# Side-chain replacements in a minibinder for chemotaxis protein CheW

The target was chemotaxis protein CheW from Spirochaetota.

Target sequence: MSTDAENQYVAFKLGNEEYGVKILSVQEIYSLPVLTRIPNTPPFIKGVINLRGDVIPIIDLRTKFNMEHQETGKNSVIIVAKTGAEEKNLKTIGMVVDTVSDVLTFSRDNIQDMPEFSSGINTRYIEKMGKIGDRLVILLNLEKLLSLEELTQIDSISRK

Starting binder: SEEDVEIVFRHLQRKFRALMEAIENAGEGGIGIVENKLPIFLRTAEYFPHELKKYIKELEEANQ

This is the structural model for those sequences.
């Protein structure tokens, strides 16, 4: 049960790519609501939602990843997940994605940890790659998705 | 399997083409798209040898 959850990912699509985040990090999945914009935030901050009294910053992953222009679809969702460098200091963020696919479980033969050997090129937010059938899924490291500066900006938003 | 290797290779080809298109269209703002495509290409390229090693192992076992 618990060991199976370690290899389980919520799969989602952004543009022509399929990504995954660890299911253990996912708290909730919502249809995209009307968001409250916050002035003077980086362009990748789409706004905030109030979740049971907590102010949750919503990240536009298309903007964060500098993806080609594409209209945000009616099926867009928000994945609410925990992120952070330390277990006791986890932060909650929302991520806007194009669609949520399903929950995937990868066997050890179909998932590959990626070493940090790329110098000068930031590949650290992609922790692993996983394959199921014809699908090759980019498995995100939420801990390394945001820079220290970005985390500081998000922390000021989330403090309420 | 050989089919699994071909699947990953087709992914790699698509990522490479997307990267090259981003480079060809680089101007103001185009560098951001390259910065998006390059890590995906590199991680896919790192995955390909993993799949190939599995296939080679299958071939070695079939020869025993």
């Amino acid at each position: 049960m618990s060991t199976d959850a370690e290899n389980q990912y919520v799969a989602f699509k952004l543009g022509n790519e399929e990504y995954g985040v660890k299911i253990l990090s996912v708290q909730e999945i919502y249809s995209l609501p009307v968001l409250t914009r916050i002035p003077n935030t980086p362009p990748f901050i789409k706004g905030v939602i109030n979740l049971r009294g907590d102010v949750i910053p919503i990240i536009d992953l298309r903007t964060k990843f500098n993806m080609e222009h594409q209209e945000t679809g009616k099926n867009s969702v928000i994945i609410v997940a925990k992120t952070g460098a330390e277990e006791k200091n986890l932060k909650t963020i929302g991520m806007v994605v194009d669609t949520v696919s399903d929950v995937l479980t990868f066997s050890r033969d179909n998932i590959q940890d990626m070493p940090e050997f790329s110098s000068g090129i930031n590949t650290r937010y992609i922790e692993k790659m996983g394959k199921i059938g014809d699908r090759l899924v980019i498995l995100l490291n939420l801990e390394k998705l945001l820079s220290l500066e970005e985390l500081t900006q998000i922390d000021s938003i989330s403090r309420k | 399997s050989e089919e699994d290797v071909e699947i990953v290779f087709r992914h790699l080809q698509r990522k490479f083409r997307a990267l090259m298109e981003a480079i060809e269209n680089a101007g103001e703002g185009g560098i951001g798209i390259v910065e998006n495509k390059l890590p995906i290409f590199l991680r896919t390229a790192e995955y390909f040898p993993h799949e190939l090693k599995k296939y080679i192992k299958e071939l070695e076992e079939a020869n025993q």

All structures and effects reported here came from computational prediction, and none was measured.

## D to E at position 4

In the binder's first helix, D4 formed a salt bridge with target K131. The replacement was expected to hurt. E4 kept both the bridge and the packing, so the contacts did not explain the decline.

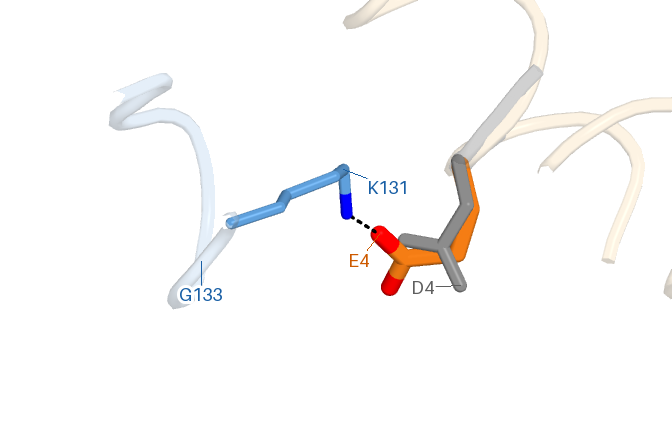
D to E at position 4 beside target K131 and G133, with the old side chain gray, the new one orange and target residues blue. Only one of the repeated predictions is pictured each time, with dashes for its possible hydrogen bonds; some don't hold up in repeat predictions, and the text doesn't count them.

## R to P at position 43 and E to Y at position 46

In the second helix, R43 packed against target M114, T123, I126 and M129 and hydrogen-bonded to P115, T123 and I126, while E46 touched M114. Together, the replacements were expected to hurt severely. No reliable pose emerged. Proline may have disrupted the helix, although this design did not separate the two changes.

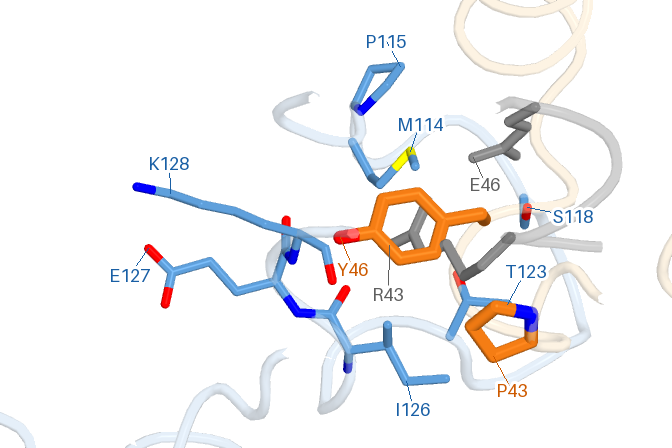
R to P at position 43 and E to Y at position 46, overlaid on the earlier pose near target M114, P115, T123 and I126.

## R to G at position 43

This replacement removed the arginine side chain that reached target M114, T123, I126 and M129. It was expected to help, and the design became the running best. G43 only grazed M114, P115 and M129, while binder Y47 traded contact with M114 for I111. A bulky, charged residue may have suited this largely hydrophobic patch poorly, despite its hydrogen bonds.

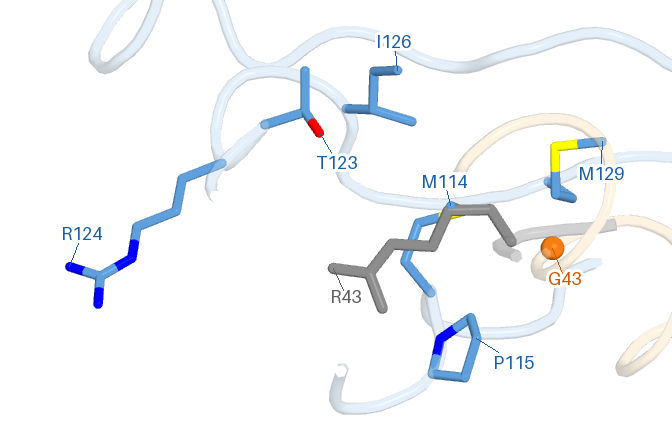
R to G at position 43 near target M114, P115, T123, I126 and M129.

## K to S at position 54

Binder K54 hydrogen-bonded to target N110 and the backbone of D109. Serine was expected to hurt badly. The binder could not be placed with confidence, perhaps because serine was too short to reach that loop.

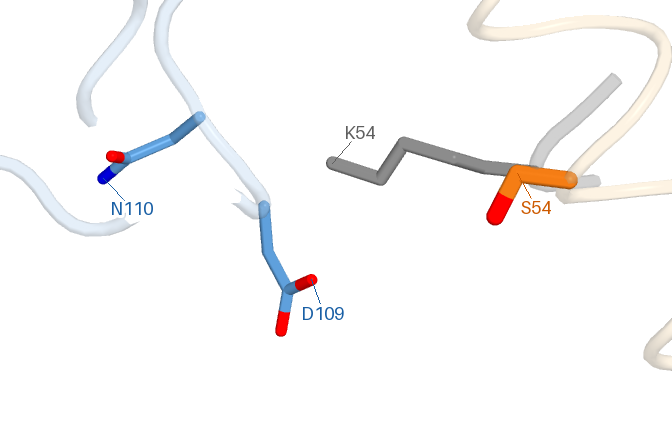
K to S at position 54 near target D109 and N110.

## K to Y at position 15

On the first helix, K15 formed a salt bridge with target E17. The prediction was that tyrosine would hurt greatly. The pose became uncertain, and a rigid, uncharged ring was plausibly a poor partner for the glutamate.

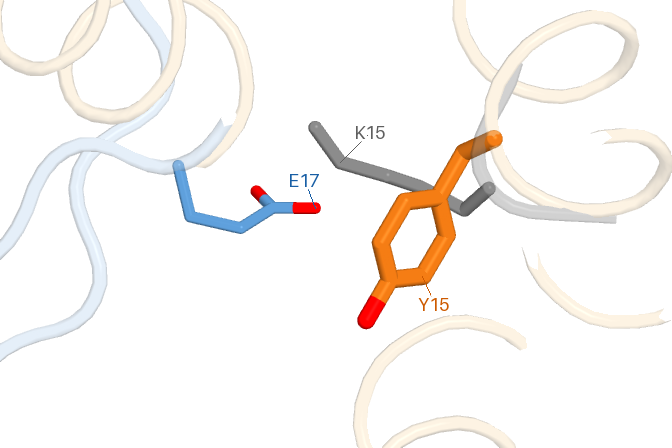
K to Y at position 15, overlaid on the earlier pose beside target E17.

## P to M at position 39

Binder P39, in the second helix, rested against target T123. Methionine was expected to make little difference, and proline stayed. M39 additionally reached M114 and I126, but the broader contact brought no evident benefit.

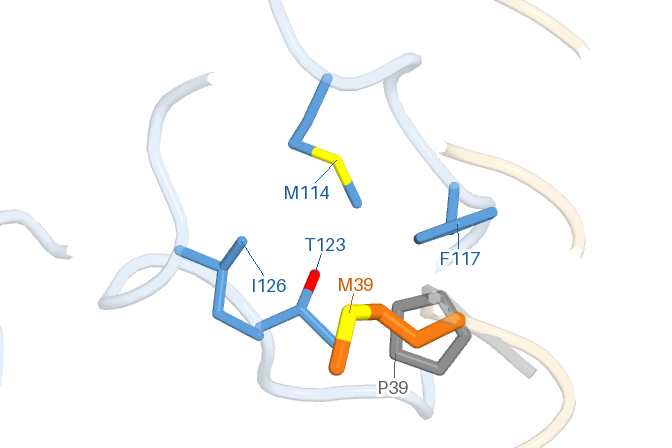
P to M at position 39 near target M114, F117, T123 and I126.

## H to S at position 50

Binder H50 packed against target Q112 and hydrogen-bonded to it and to the D109 backbone. This replacement was expected to hurt. S50 retained only the bond to Q112, binder Y47 lost contact with N110 and I111, and binder K54 lost its bond to N110. Histidine thus appeared to support its neighbors' contacts too.

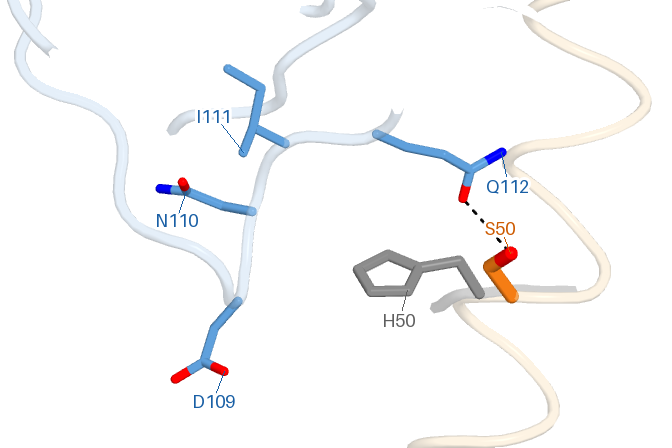
H to S at position 50 beside target D109, N110, I111 and Q112.

## K to Q at position 15

Glutamine replaced the lysine paired with target E17. The expected effect was neutral, so lysine was retained. Q15 hydrogen-bonded to E17, while binder R14 gained a salt bridge to it and a bond to the backbone of target N16. These interactions probably compensated for the lost charge.

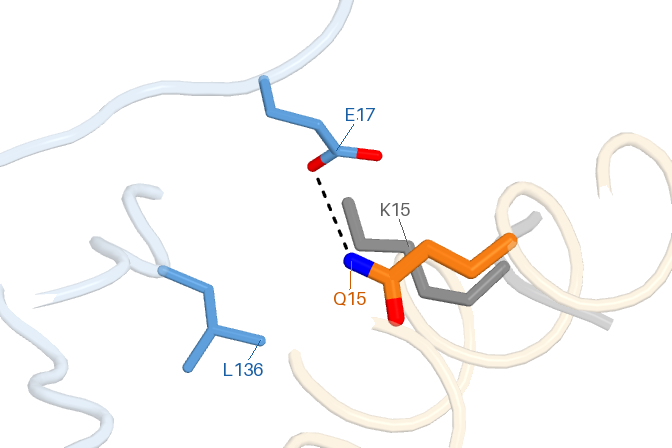
K to Q at position 15 near target E17 and L136.

## K to M at position 37

Binder K37 formed a salt bridge with E68 in a target loop. A large penalty was expected from methionine. No dependable pose was found, suggesting that the positive charge mattered, since methionine offered similar length without it.

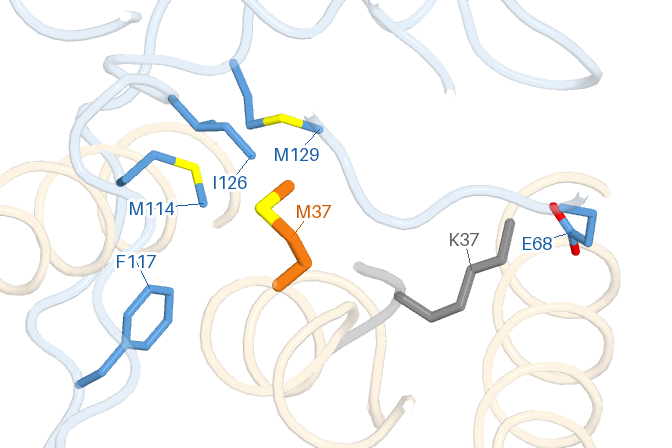
K to M at position 37, overlaid on the earlier pose, with target E68, M114, F117, I126 and M129.

## K to I at position 15 and E to K at position 35

Binder K15 paired with target E17, whereas binder E35 only brushed target N66. The combination was expected to hurt considerably. I15 scarcely reached E17, and K35 made no stable contact. Although binder R14 bridged to E17, the K37–E68, N36–N66 and K54–N110 binder–target contacts disappeared. Neither replacement could be blamed individually.

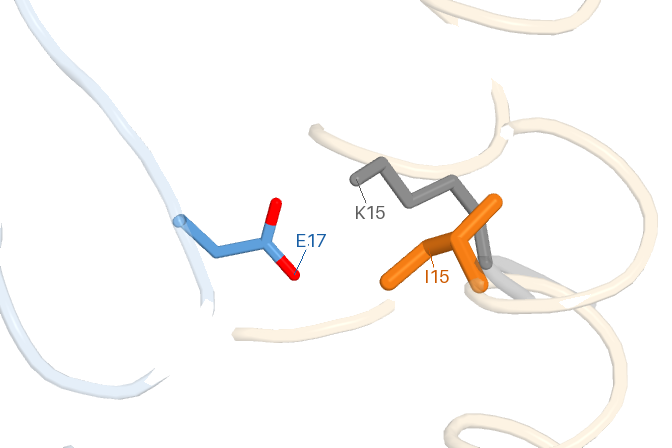
K to I at position 15 beside target E17.

## E to Y at position 46

In the running best, binder E46 lay against target P115. Tyrosine was expected to help, and this design took over as the running best. Y46 packed against both P115 and F117, and binder E51 gained contact with target K131. An aromatic ring likely suited these nonpolar residues better than a carboxylate. The result also implicated proline in the earlier paired replacement.

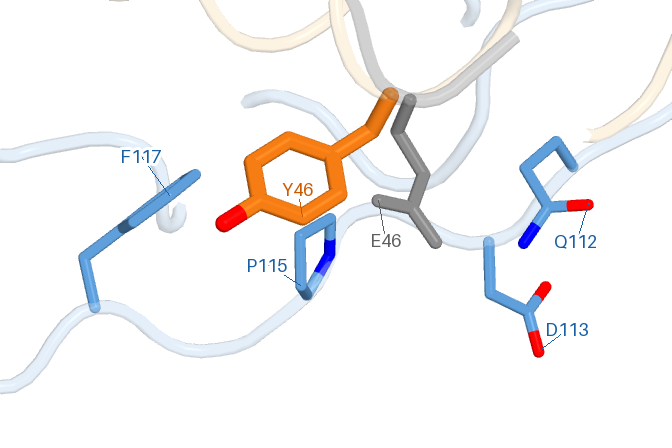
E to Y at position 46 near target Q112, D113, P115 and F117.

## H to W at position 50

Tryptophan replaced the histidine bonded to target D109 and Q112. It was expected to hurt substantially. W50 packed against N110, I111 and Q112 but made neither hydrogen bond, and the Y46–F117, E51–K131 and K54–N110 binder–target contacts were lost. With the serine result, this suggested that both histidine's size and its bonding mattered.

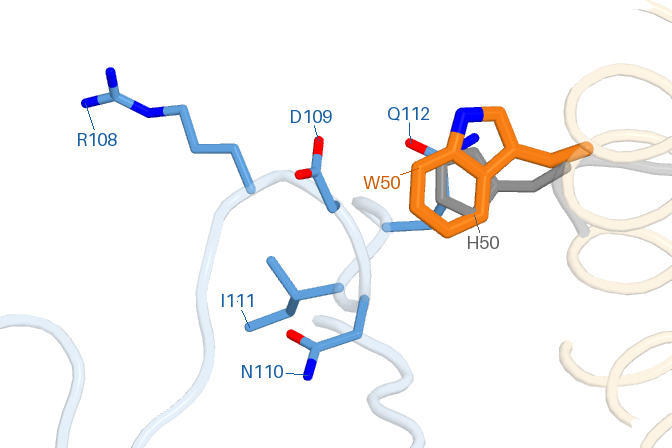
H to W at position 50 beside target residues R108 to Q112.

## I to L at position 7

On the first helix, I7 packed against target K131 and D134. Though conservative, the replacement was expected to hurt sharply. It left no trustworthy pose. The different branching may have fitted poorly, but the contacts could not establish this.

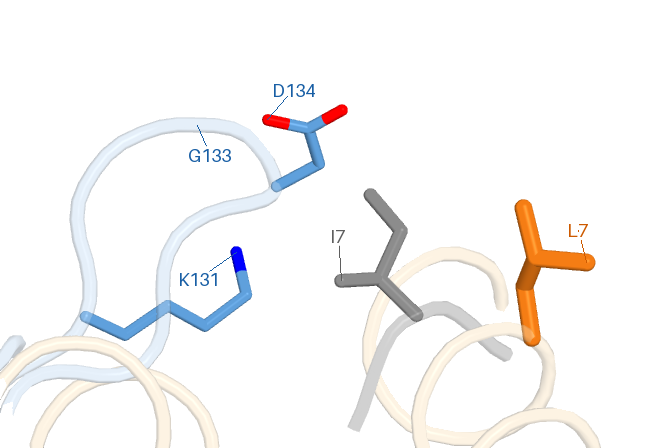
I to L at position 7, overlaid on the earlier pose near target K131, G133 and D134.

## P to M at position 39 and G to V at position 43

Binder P39 touched target T123, and binder G43 lay just within reach of target M114 and M129. The pair was expected to help, and both were carried into the new running best. M39 packed against T123 and I126, and V43 against M114, F117, I126 and M129. Binder Y46 gained Q112 and M114, although the I40–I138, L42–I121 and T44–L136 binder–target contacts faded. Methionine alone had been neutral, so valine probably contributed by filling the hydrophobic patch without arginine's bulk or charge. A joint effect remained possible.

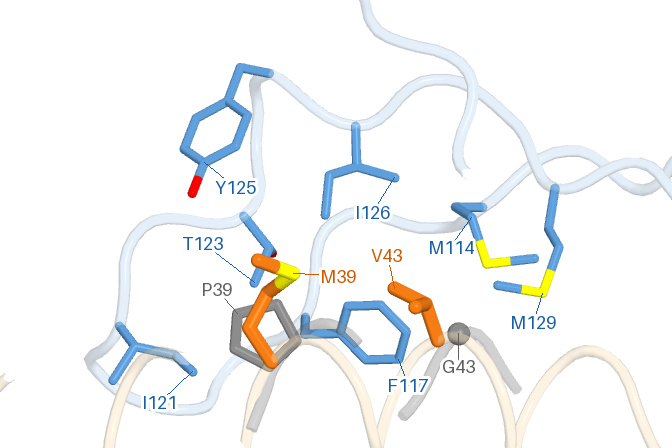
P to M at position 39 and G to V at position 43 near target M114, F117, T123, I126 and M129.

## E to L at position 35

Binder E35 made only glancing contact with target N66 and I121. Leucine was expected to do considerable harm. L35 held no steady contact, and the K37–E68 and Y46–F117 binder–target interactions vanished. The K37 bridge had also disappeared in the design carrying K35, hinting at an indirect role for glutamate in positioning the helix.

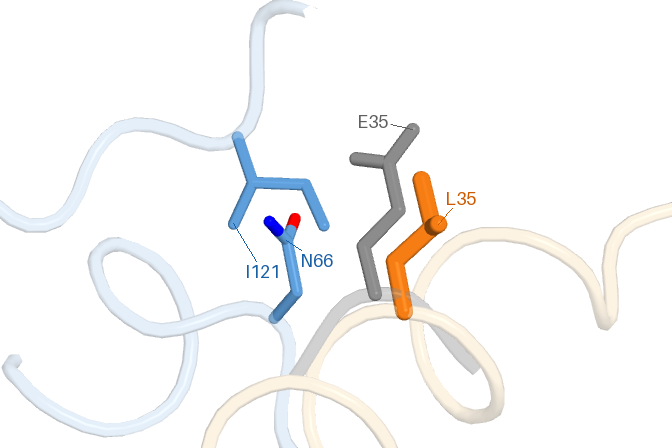
E to L at position 35 near target N66 and I121.

## I to V at position 33

Binder I33 packed against target E68. Valine was expected neither to help nor to hurt, and isoleucine remained. V33 preserved the contact, so the extra carbon appeared dispensable.

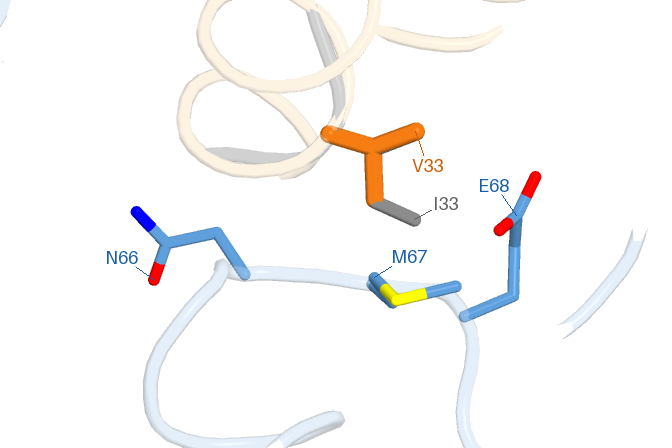
I to V at position 33 beside target N66, M67 and E68.

## L to R at position 38 and M to E at position 39

Binder L38 packed against target I121, and binder M39 against target T123 and I126. These replacements were expected to hurt heavily. The binder's placement became unreliable. Charges probably suited this mostly nonpolar surface poorly, though the individual effects were unresolved.

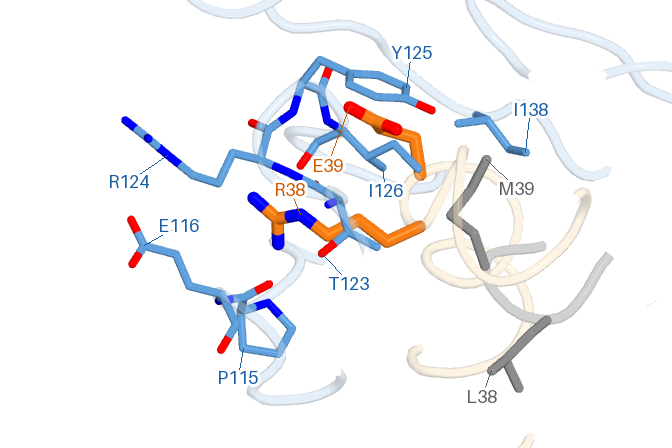
L to R at position 38 and M to E at position 39, overlaid on the earlier pose near target T123, Y125 and I126.

## T to V at position 44

Binder T44 lightly touched target M129 and L136. Despite its similar shape, valine was expected to hurt greatly. No convincing pose resulted. The hydroxyl may have mattered, but the sparse contacts did not explain the effect.

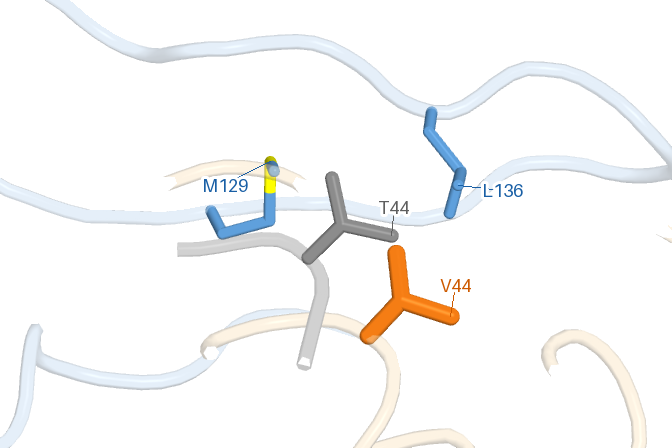
T to V at position 44 near target M129 and L136.

## Final design and interface preferences

The best design overall carried M39, V43 and Y46. Its interface was confidently predicted and was expected to be far better than the starting one.

Final binder: SEEDVEIVFRHLQRKFRALMEAIENAGEGGIGIVENKLMIFLVTAYYFPHELKKYIKELEEANQ

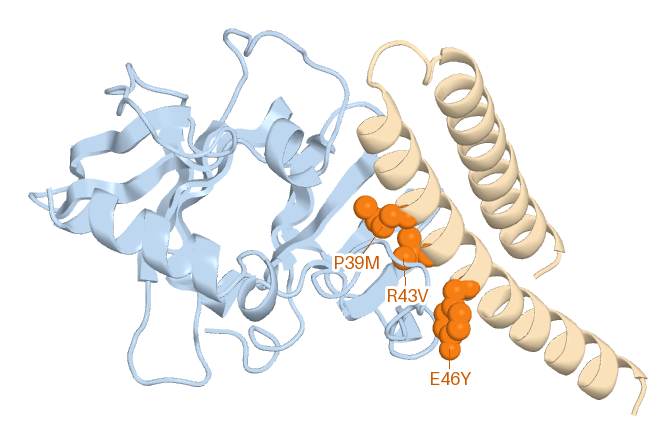
The final complex, with the target pale blue, the binder pale orange and side chains differing from the start as orange spheres.

The predictions favored a hydrophobic center on the binder's second helix: a compact residue at position 43 against target M114, F117, I126 and M129, and tyrosine at 46 against P115 and F117. Binder L38 and M39 bordered this patch. Binder Y47 and H11 kept contact with target L136, but neither was varied.

Around that center, the predictions favored specific polar partners: binder K37 for target E68, H50 for D109 and Q112, K54 for D109 and N110, and lysine or glutamine at 15 for E17. Binder D4 and I7 were preferred beside target K131, while position 33 tolerated valine.

They disfavored arginine and probably proline at 43, paired charges at 38 and 39, tyrosine at 15, serine or tryptophan at 50, and the tested losses of charge at 37 and 54. They also favored retaining E35 and T44, whose light contacts understated their sensitivity to replacement.